A cysteine, set in a helix and carrying a small, fairly nonpolar side chain, marks the binding site on this target, an HTH crp-type domain-containing protein from Listeria grayi. The binder is a nanobody of 118 residues. Every structure and binding outcome here is predicted by computer, and none is measured.

Target sequence: MMKMKKTLMTNKPLAKQEYYQINKNQAFFHKGSFYILSGIIVCLYKEQFIAAYQAGDTFFMDEDIIPNLTFVAKRDTHLIASEAYMIEEKRNQLIHQFFNQLSSRLVNYSYRTEERITALFFTLGCQIGEVKNNSCTIPSIFTQKELASFTNVTREYYNALYKKWKDEAVITYSKKNWILNNWTSWVARHQM

Starting nanobody: QVQLQESGGGLVQAGGSLRLSCAASGTIFNVLLMGWYRQAPGKEREFVATIFSRGRTVYADSVKGRFTISRDNAKNTVYLQMNSLKPEDTAVYYCAVNLTGYPGNSYWGQGTQVTVSS

Computed backbone of the complex, before any changes:
Amino acid sequence: MMKMKKTLMTNKPLAKQEYYQINKNQAFFHKGSFYILSGIIVCLYKEQFIAAYQAGDTFFMDEDIIPNLTFVAKRDTHLIASEAYMIEEKRNQLIHQFFNQLSSRLVNYSYRTEERITALFFTLGCQIGEVKNNSCTIPSIFTQKELASFTNVTREYYNALYKKWKDEAVITYSKKNWILNNWTSWVARHQM
Amino acid sequence: QVQLQESGGGLVQAGGSLRLSCAASGTIFNVLLMGWYRQAPGKEREFVATIFSRGRTVYADSVKGRFTISRDNAKNTVYLQMNSLKPEDTAVYYCAVNLTGYPGNSYWGQGTQVTVSS
């Protein structure tokens, strides 16, 4: 495993890009922006879920702007340093994206418990899901304990709701994936 | 505050095409959901298409394969390309954004009329 030791990004010609390999469940602590070649990274704030990222996504880490963020690989993950954070327009897009993700998490507790859980799965679907045949497949990257914590419910409540959803075919579990059925209905519910 | 302005509606023959545009104010174009809805006279507003902050798209079954949603972040604009139009596509088309992904946090445009004649 290799860590980047650079502490300052500068406007240099693009001559080399730093590459990182991160094992599953390892935290990543490097300032800058990073493009995901493969794997899954989640952003946590004091162990609470903020956002998930997959291959093709760029995320940023800047403790001077937002302290106490932790970026954790949920699969073996390969990153390459990106110059996006050094480019004003792209940096602003990354910051706006993060604030939208944070705002979504902050309003969570103004909703009923079931709605908090549907919003979490919907968010994961939007961020790391694959939509095919009107279903959204999400890698199962969190435990039931974590999911209950992220939505401020007991594990017992989460498990009871999950069983209900399986019985009603709202969600199914297969091959270490959550499958959200009837994805257009999920989208309509959360837009309207 | 977010303000949305639709344009591009009009009268078109069945089988024809139109492209709708929705210009968003400010720098909030990287919101969670941007989408198009439509409302025919005497009917409820219905989902047409959505584009997510990271570029993925979802369509209602009735328009899939005929409509394409896209966006141009430099212009703060989302588009709906409508091909192979049918009389049942006649409606007022609304642009909408949702900043948080929760119901009730949506901003809507005033709508643009699309009329498809046989």

Residues are numbered sequentially along each chain, not by an antibody scheme. Each mutant makes one nanobody substitution and is compared with the parent sequence, the best design so far. A substitution is carried forward only if it improves predicted binding.

## Mutant 1: Y102→M

In CDR3, Y102 rests against target V107, Y111 and A119 and hydrogen-bonds to N108. What is the modelled binding consequence of Y102→M?

Prediction: None. Methionine gives up the hydrogen bond but lies against target N108, Y111 and A119, suggesting that a flexible nonpolar chain can stand in for the ring.

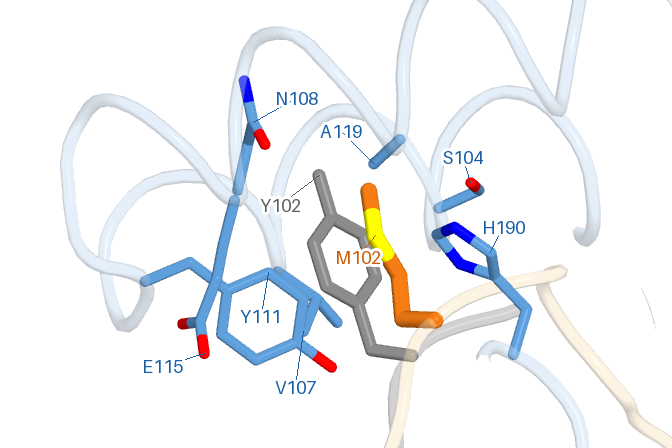
Y102→M, with the old side chain in gray, the new one in orange and target residues, including N108, Y111 and A119, in blue. Throughout, dashed lines are the polar contacts of just the one model drawn; the text goes by what most predictions agree on, which may be fewer bonds.

## Mutant 2: S106→K

S106 in CDR3 hydrogen-bonds to the backbone of target Q191. Which bin is expected for S106→K: stronger binder, weaker binder or no change?

Prediction: Stronger binder, by a wide margin, and this becomes the parent sequence. Lysine lies along target Q191 and bonds to the backbones of both Q191 and M192. Its reach and positive charge probably suit this end of the target chain. The nanobody also shifts, bringing its T100 to target Q101 and Q127, so the benefit may be partly indirect.

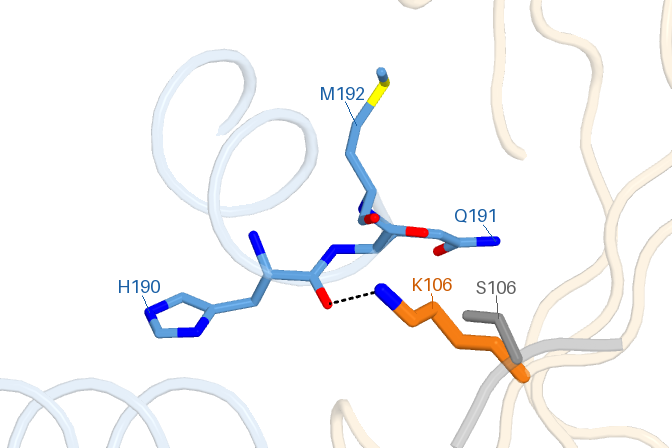
S106→K beside target H190, Q191 and M192, with the old binder laid onto the new pose.

## Mutant 3: Y59→I

Y59 in CDR2 only grazes target T184. Is Y59→I predicted to be affinity-enhancing, affinity-reducing or affinity-neutral?

Prediction: Affinity-neutral. Isoleucine makes no lasting contact with the target, and the tyrosine apparently had little to contribute.

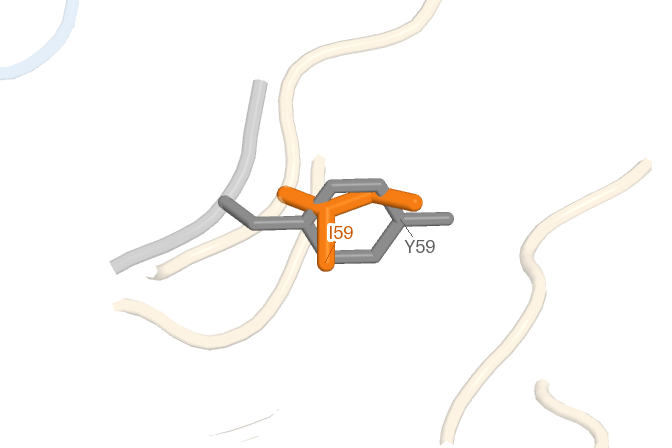
Y59→I, with no target residue near enough to draw.

## Mutant 4: Y107→A

Y107 in CDR3 brushes target N100. What verdict describes the computed effect of Y107→A on binding?

Prediction: Decline. Alanine has no stable target contact, and nanobody T27 loses its packing against target Q93 and H96, although hydrogen bonds appear elsewhere. The tyrosine may help position the binding loops.

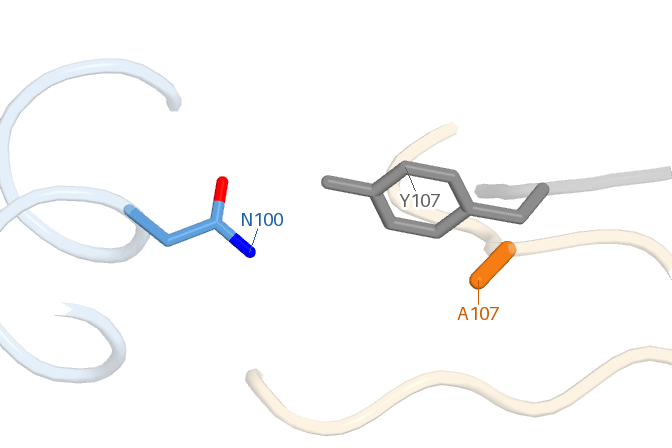
Y107→A near target N100.

## Mutant 5: L32→V

L32 in CDR1 sits against target C126 and Q127. Does L32→V model as a stronger binder, a weaker binder or no change?

Prediction: No change. Valine lets go of target Q127 but still covers C126, so a shorter nonpolar side chain seems sufficient here.

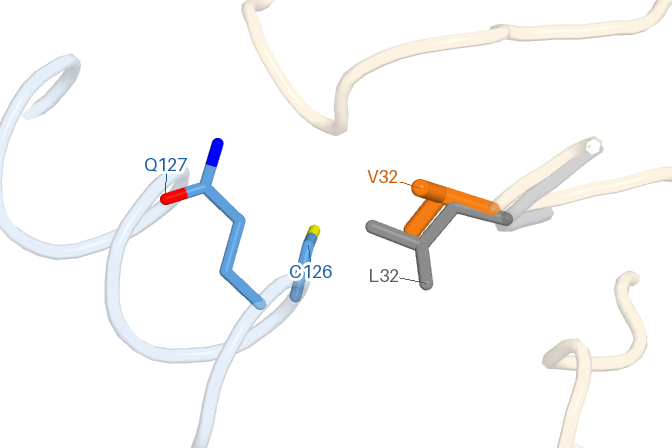
L32→V beside target C126 and Q127.

## Mutant 6: T100→Q

T100 in CDR3 contacts target N100 and Q101, and its backbone hydrogen-bonds to Q127. Is T100→Q expected to enhance affinity, reduce it or leave it alone?

Prediction: Affinity-reducing. Glutamine keeps the Q101 and Q127 contacts and reaches target Q97, bonding to its backbone. However, nanobody T27 comes away from target Q93 and H96, and nanobody F29 from target T58. The longer side chain may be displacing CDR1.

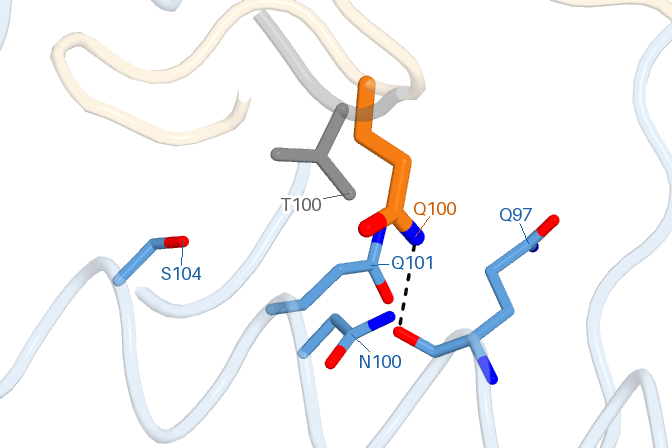
T100→Q among target Q97, N100, Q101 and S104.

## Mutant 7: Y107→H

The parent sequence still has Y107, in light contact with target N100. What does Y107→H do to predicted binding?

Prediction: Decline, and a large one. Histidine finds no steady partner, nanobody N105 stops packing against target N100, and nanobody K106 loses its bond to target M192. Since alanine also fares worse, tyrosine's larger ring may brace CDR3, though its slight direct contact cannot explain so large a drop.

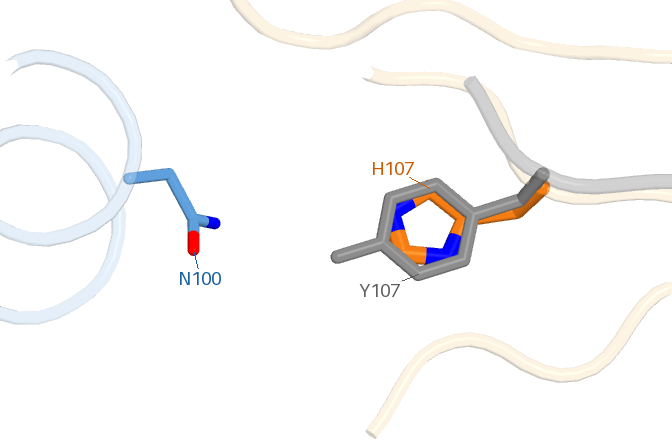
Y107→H near target N100.

## Mutant 8: L33→A

L33 in CDR1 leans on target C126. Where does the computation place L33→A: stronger binder, weaker binder or no change?

Prediction: Much weaker binder. Alanine falls short of the target, neighbouring L32 also loses C126, and nanobody T27 loses packing against target Q93 and H96. Leucine's bulk appears to seat much of CDR1.

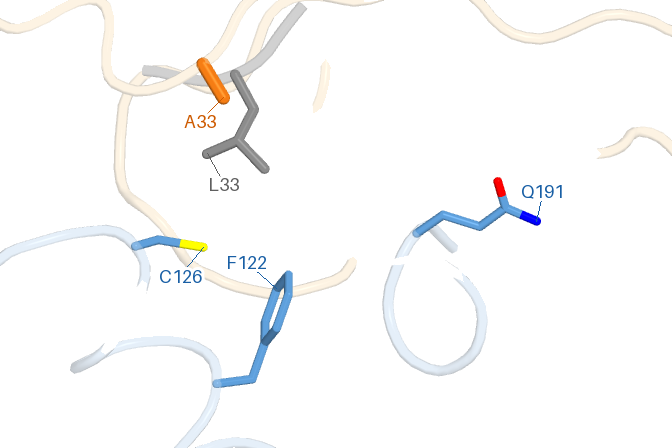
L33→A with target F122, C126 and Q191.

## Mutant 9: Y59→E

Nanobody Y59 lies at the fringe of the site, just reaching target T184. Is Y59→E modelled as affinity-enhancing, affinity-reducing or affinity-neutral?

Prediction: Affinity-neutral. Glutamate touches T184 just as faintly. With both a nonpolar and a charged replacement tolerated, this position probably has little role at the interface.

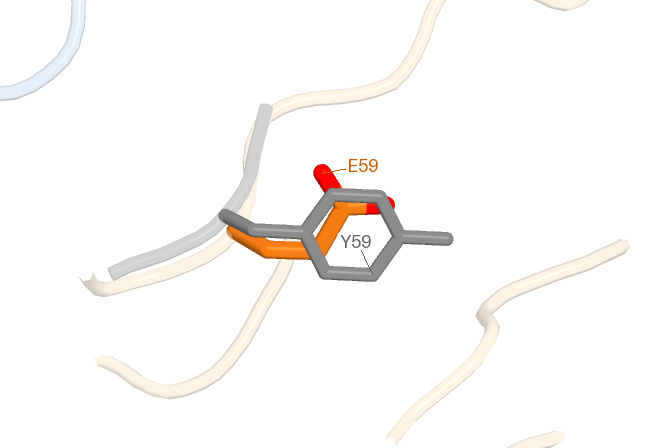
Y59→E, with no target residue close enough to show.

## Mutant 10: F29→W

F29 in CDR1 nestles against target T58, Q93 and L94. Which verdict sums up the expected binding consequence of F29→W?

Prediction: Improvement. W29 joins K106 in the parent sequence. Tryptophan keeps the old contacts and adds target A84, K90 and Q97. Its double ring likely fills this patch more completely, covering nonpolar residues and the carbon stems of polar ones.

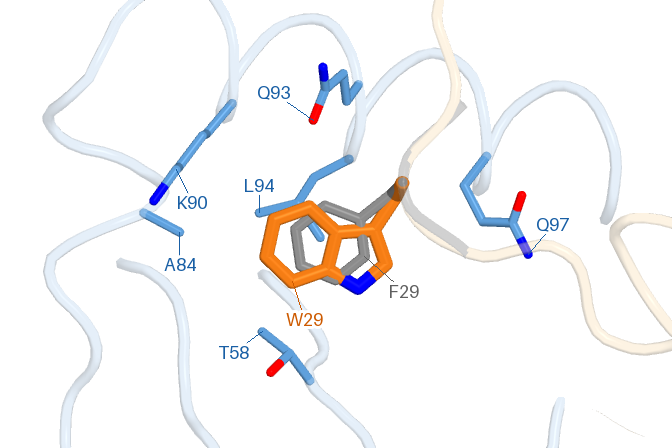
F29→W among target T58, A84, K90, Q93, L94 and Q97.

## Mutant 11: L33→N

In the new parent sequence, L33 still rests on target C126. Does L33→N give a stronger predicted binder, a weaker one or no change?

Prediction: Far weaker binder. Asparagine hydrogen-bonds to target Q191, but neither it nor nanobody L32 now packs against C126. It is fairly close to leucine in shape, which suggests that nonpolar character matters as well as size.

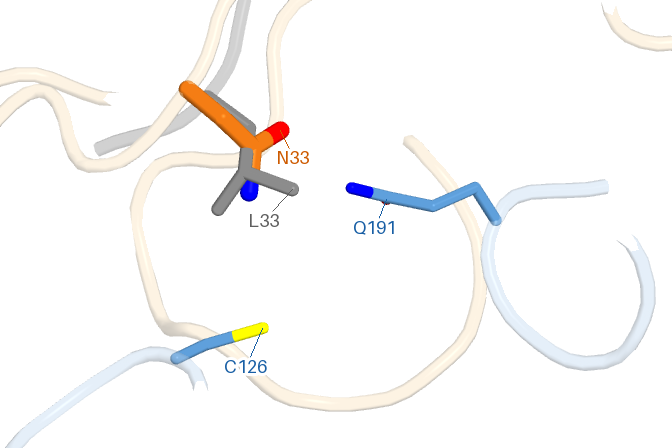
L33→N with target C126 and Q191.

## Mutant 12: L33→D

L33→D replaces the same leucine on target C126 with a negatively charged residue. Is the computed effect affinity-enhancing, affinity-reducing or affinity-neutral?

Prediction: Strongly affinity-reducing. Aspartate holds no target contact and the nanobody moves, separating its T27 from target H96 and its Y37 from target M192. A charge is costly to shield from water, so it probably suits this nonpolar spot poorly.

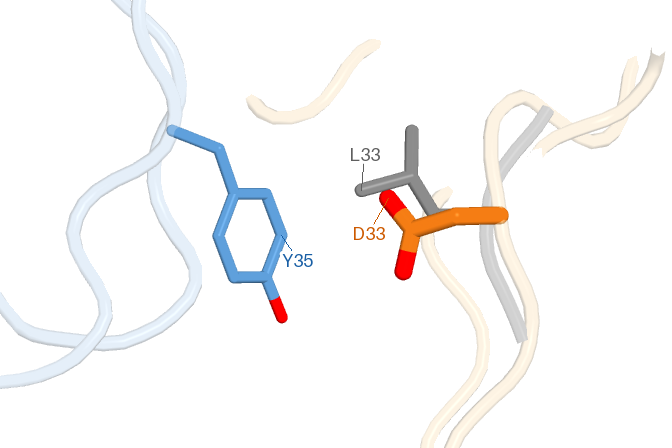
L33→D with target Y35, the old binder superimposed on the new pose.

## Mutant 13: I28→L

I28 in CDR1 skims target Q93. What is the predicted effect of I28→L on binding?

Prediction: None. Leucine meets Q93 just as lightly. Moving a branch point seems to matter little in a side chain so loosely engaged.

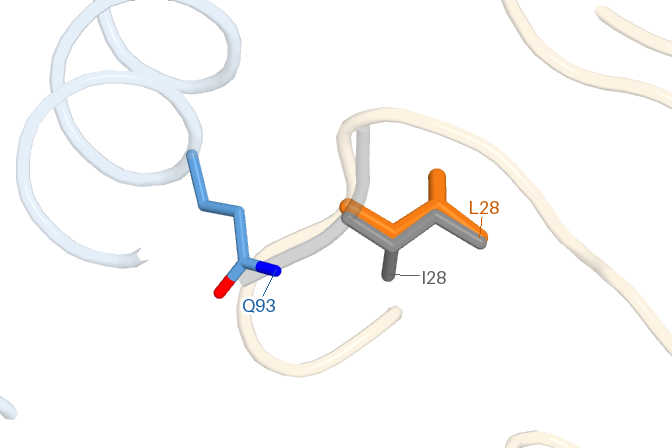
I28→L near target Q93.

## Mutant 14: T100→N

Nanobody T100 lies against target N100 and Q101, with a backbone bond to Q127. Is T100→N expected to bind more strongly, more weakly or about the same?

Prediction: No change. The asparagine retains the Q101 and Q127 contacts and hydrogen-bonds to target S104 and the backbone of target N100. Being shorter than glutamine, it may fit without disturbing CDR1, while its new bonds perhaps only replace bonds to water.

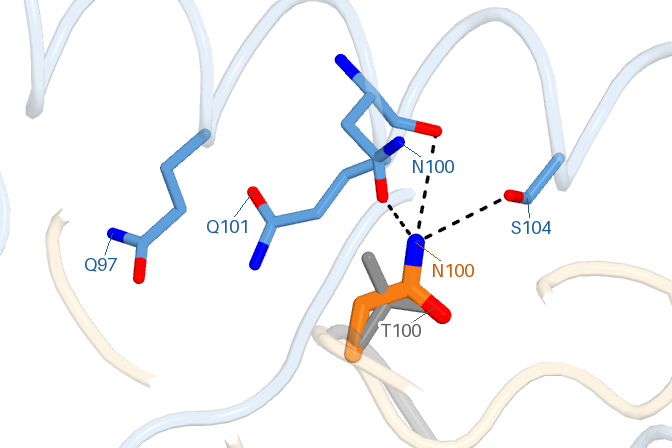
T100→N among target Q97, N100, Q101 and S104.

## Mutant 15: N30→S

N30 in CDR1 makes glancing contact with target Q97. Which predicted category fits N30→S: affinity-enhancing, affinity-reducing or affinity-neutral?

Prediction: Affinity-neutral. Serine forms a hydrogen bond to Q97, but exchanging one small polar residue for another apparently brings little net benefit.

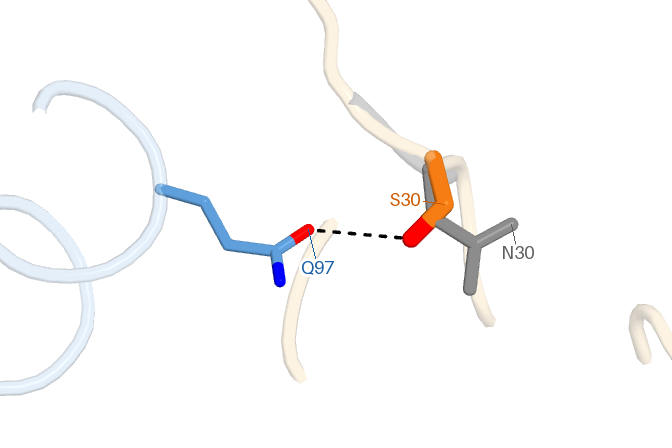
N30→S beside target Q97.

## Mutant 16: R56→S

R56 in CDR2 lies against target V131. What verdict captures the modelled binding consequence of R56→S?

Prediction: Improvement. S56 enters the parent sequence. Serine also rests on V131, and nanobody R54 loses a bond to the backbone of target A55, so the contacts do not explain the gain. Possibly a small, neutral residue makes the same contact at less cost than a long, charged one.

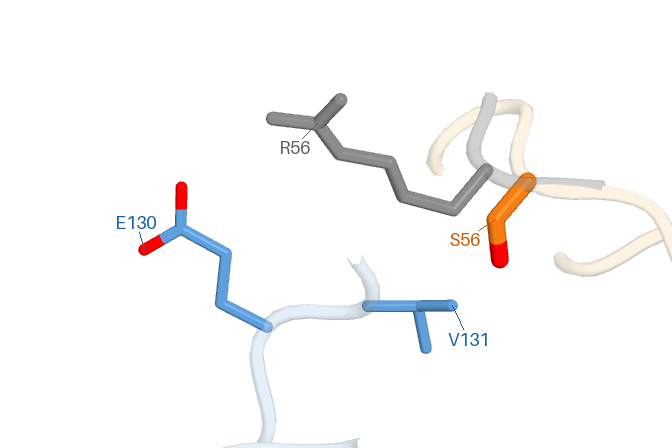
R56→S beside target E130 and V131.

## Mutant 17: L99→H

L99 in CDR3 is only loosely in touch with target H96, Q97 and N100. Into which bin is L99→H predicted to fall: stronger binder, weaker binder or no change?

Prediction: Weaker binder. Histidine presses against target Q97, bonds to it through its own backbone and hydrogen-bonds to target N100. Meanwhile, nanobody N105 loses its bond to N100, and nanobody T27 leaves target Q93. The new polar contacts may come at the expense of better existing ones.

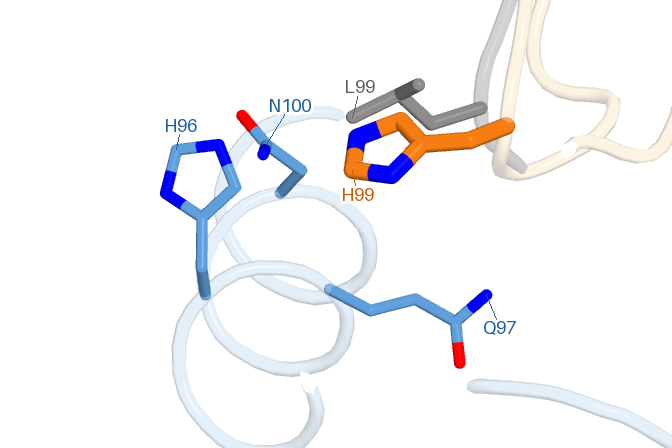
L99→H with target H96, Q97 and N100.

## Mutant 18: G104→N

G104 in CDR3 scarcely reaches target Y111. Is G104→N computed to be affinity-enhancing, affinity-reducing or affinity-neutral?

Prediction: Affinity-neutral. Asparagine hydrogen-bonds to target S104 and sits against S104 and V107, while nanobody T100 and N105 each lose an interaction with target N100. Gains and losses plausibly cancel.

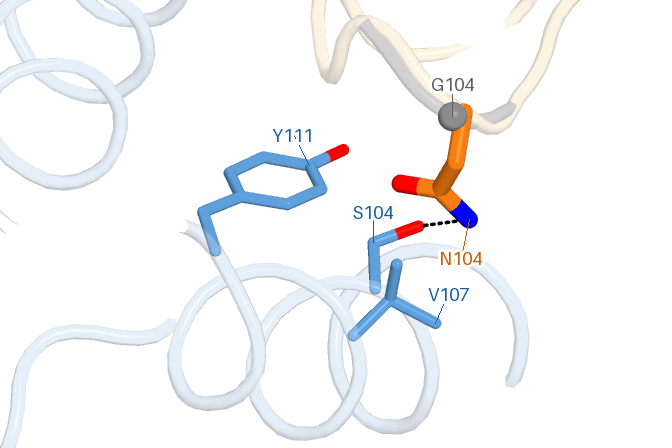
G104→N with target S104, V107 and Y111.

## What this target wants

The best design combines S106→K + F29→W + R56→S. It is predicted to bind far better than the starting nanobody, and its interface is modelled with confidence.

Final nanobody: QVQLQESGGGLVQAGGSLRLSCAASGTIWNVLLMGWYRQAPGKEREFVATIFSRGSTVYADSVKGRFTISRDNAKNTVYLQMNSLKPEDTAVYYCAVNLTGYPGNKYWGQGTQVTVSS

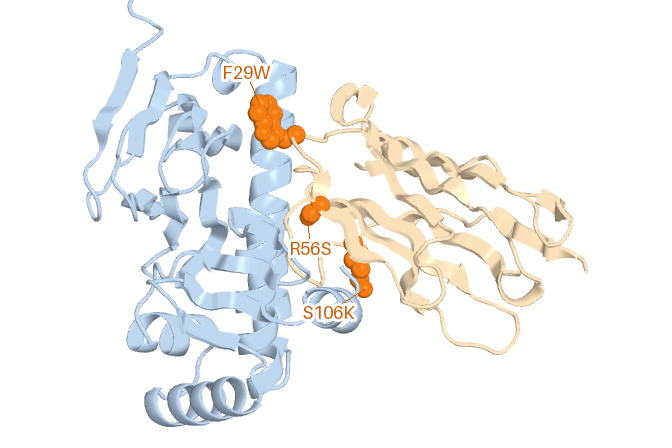
The final complex, with the target in pale blue, the nanobody in pale orange and the side chains that differ from the start as orange spheres.

The predictions favor three anchors on the nanobody: a large aromatic residue at 29 against target T58, A84 and the helix from K90 to Q97; a bulky nonpolar leucine at 33 on target C126; and a long hydrogen-bond donor, lysine, at 106 reaching target Q191 and M192. They also prefer serine to arginine at 56, and tyrosine to alanine or histidine at 107, where it hydrogen-bonds to target N100 in the final model. Nanobody F47, F52 and V58 cover the patch around target V187, though their importance is untested.

Nanobody positions 28, 30, 32, 59, 102 and 104 accept the substitutions tried without predicted gain, and position 100 takes threonine or asparagine. The predictions argue against a small, polar or charged residue at 33, glutamine at 100 and histidine at 99. An added hydrogen bond is not enough to favor a substitution, especially when contacts elsewhere are lost with it.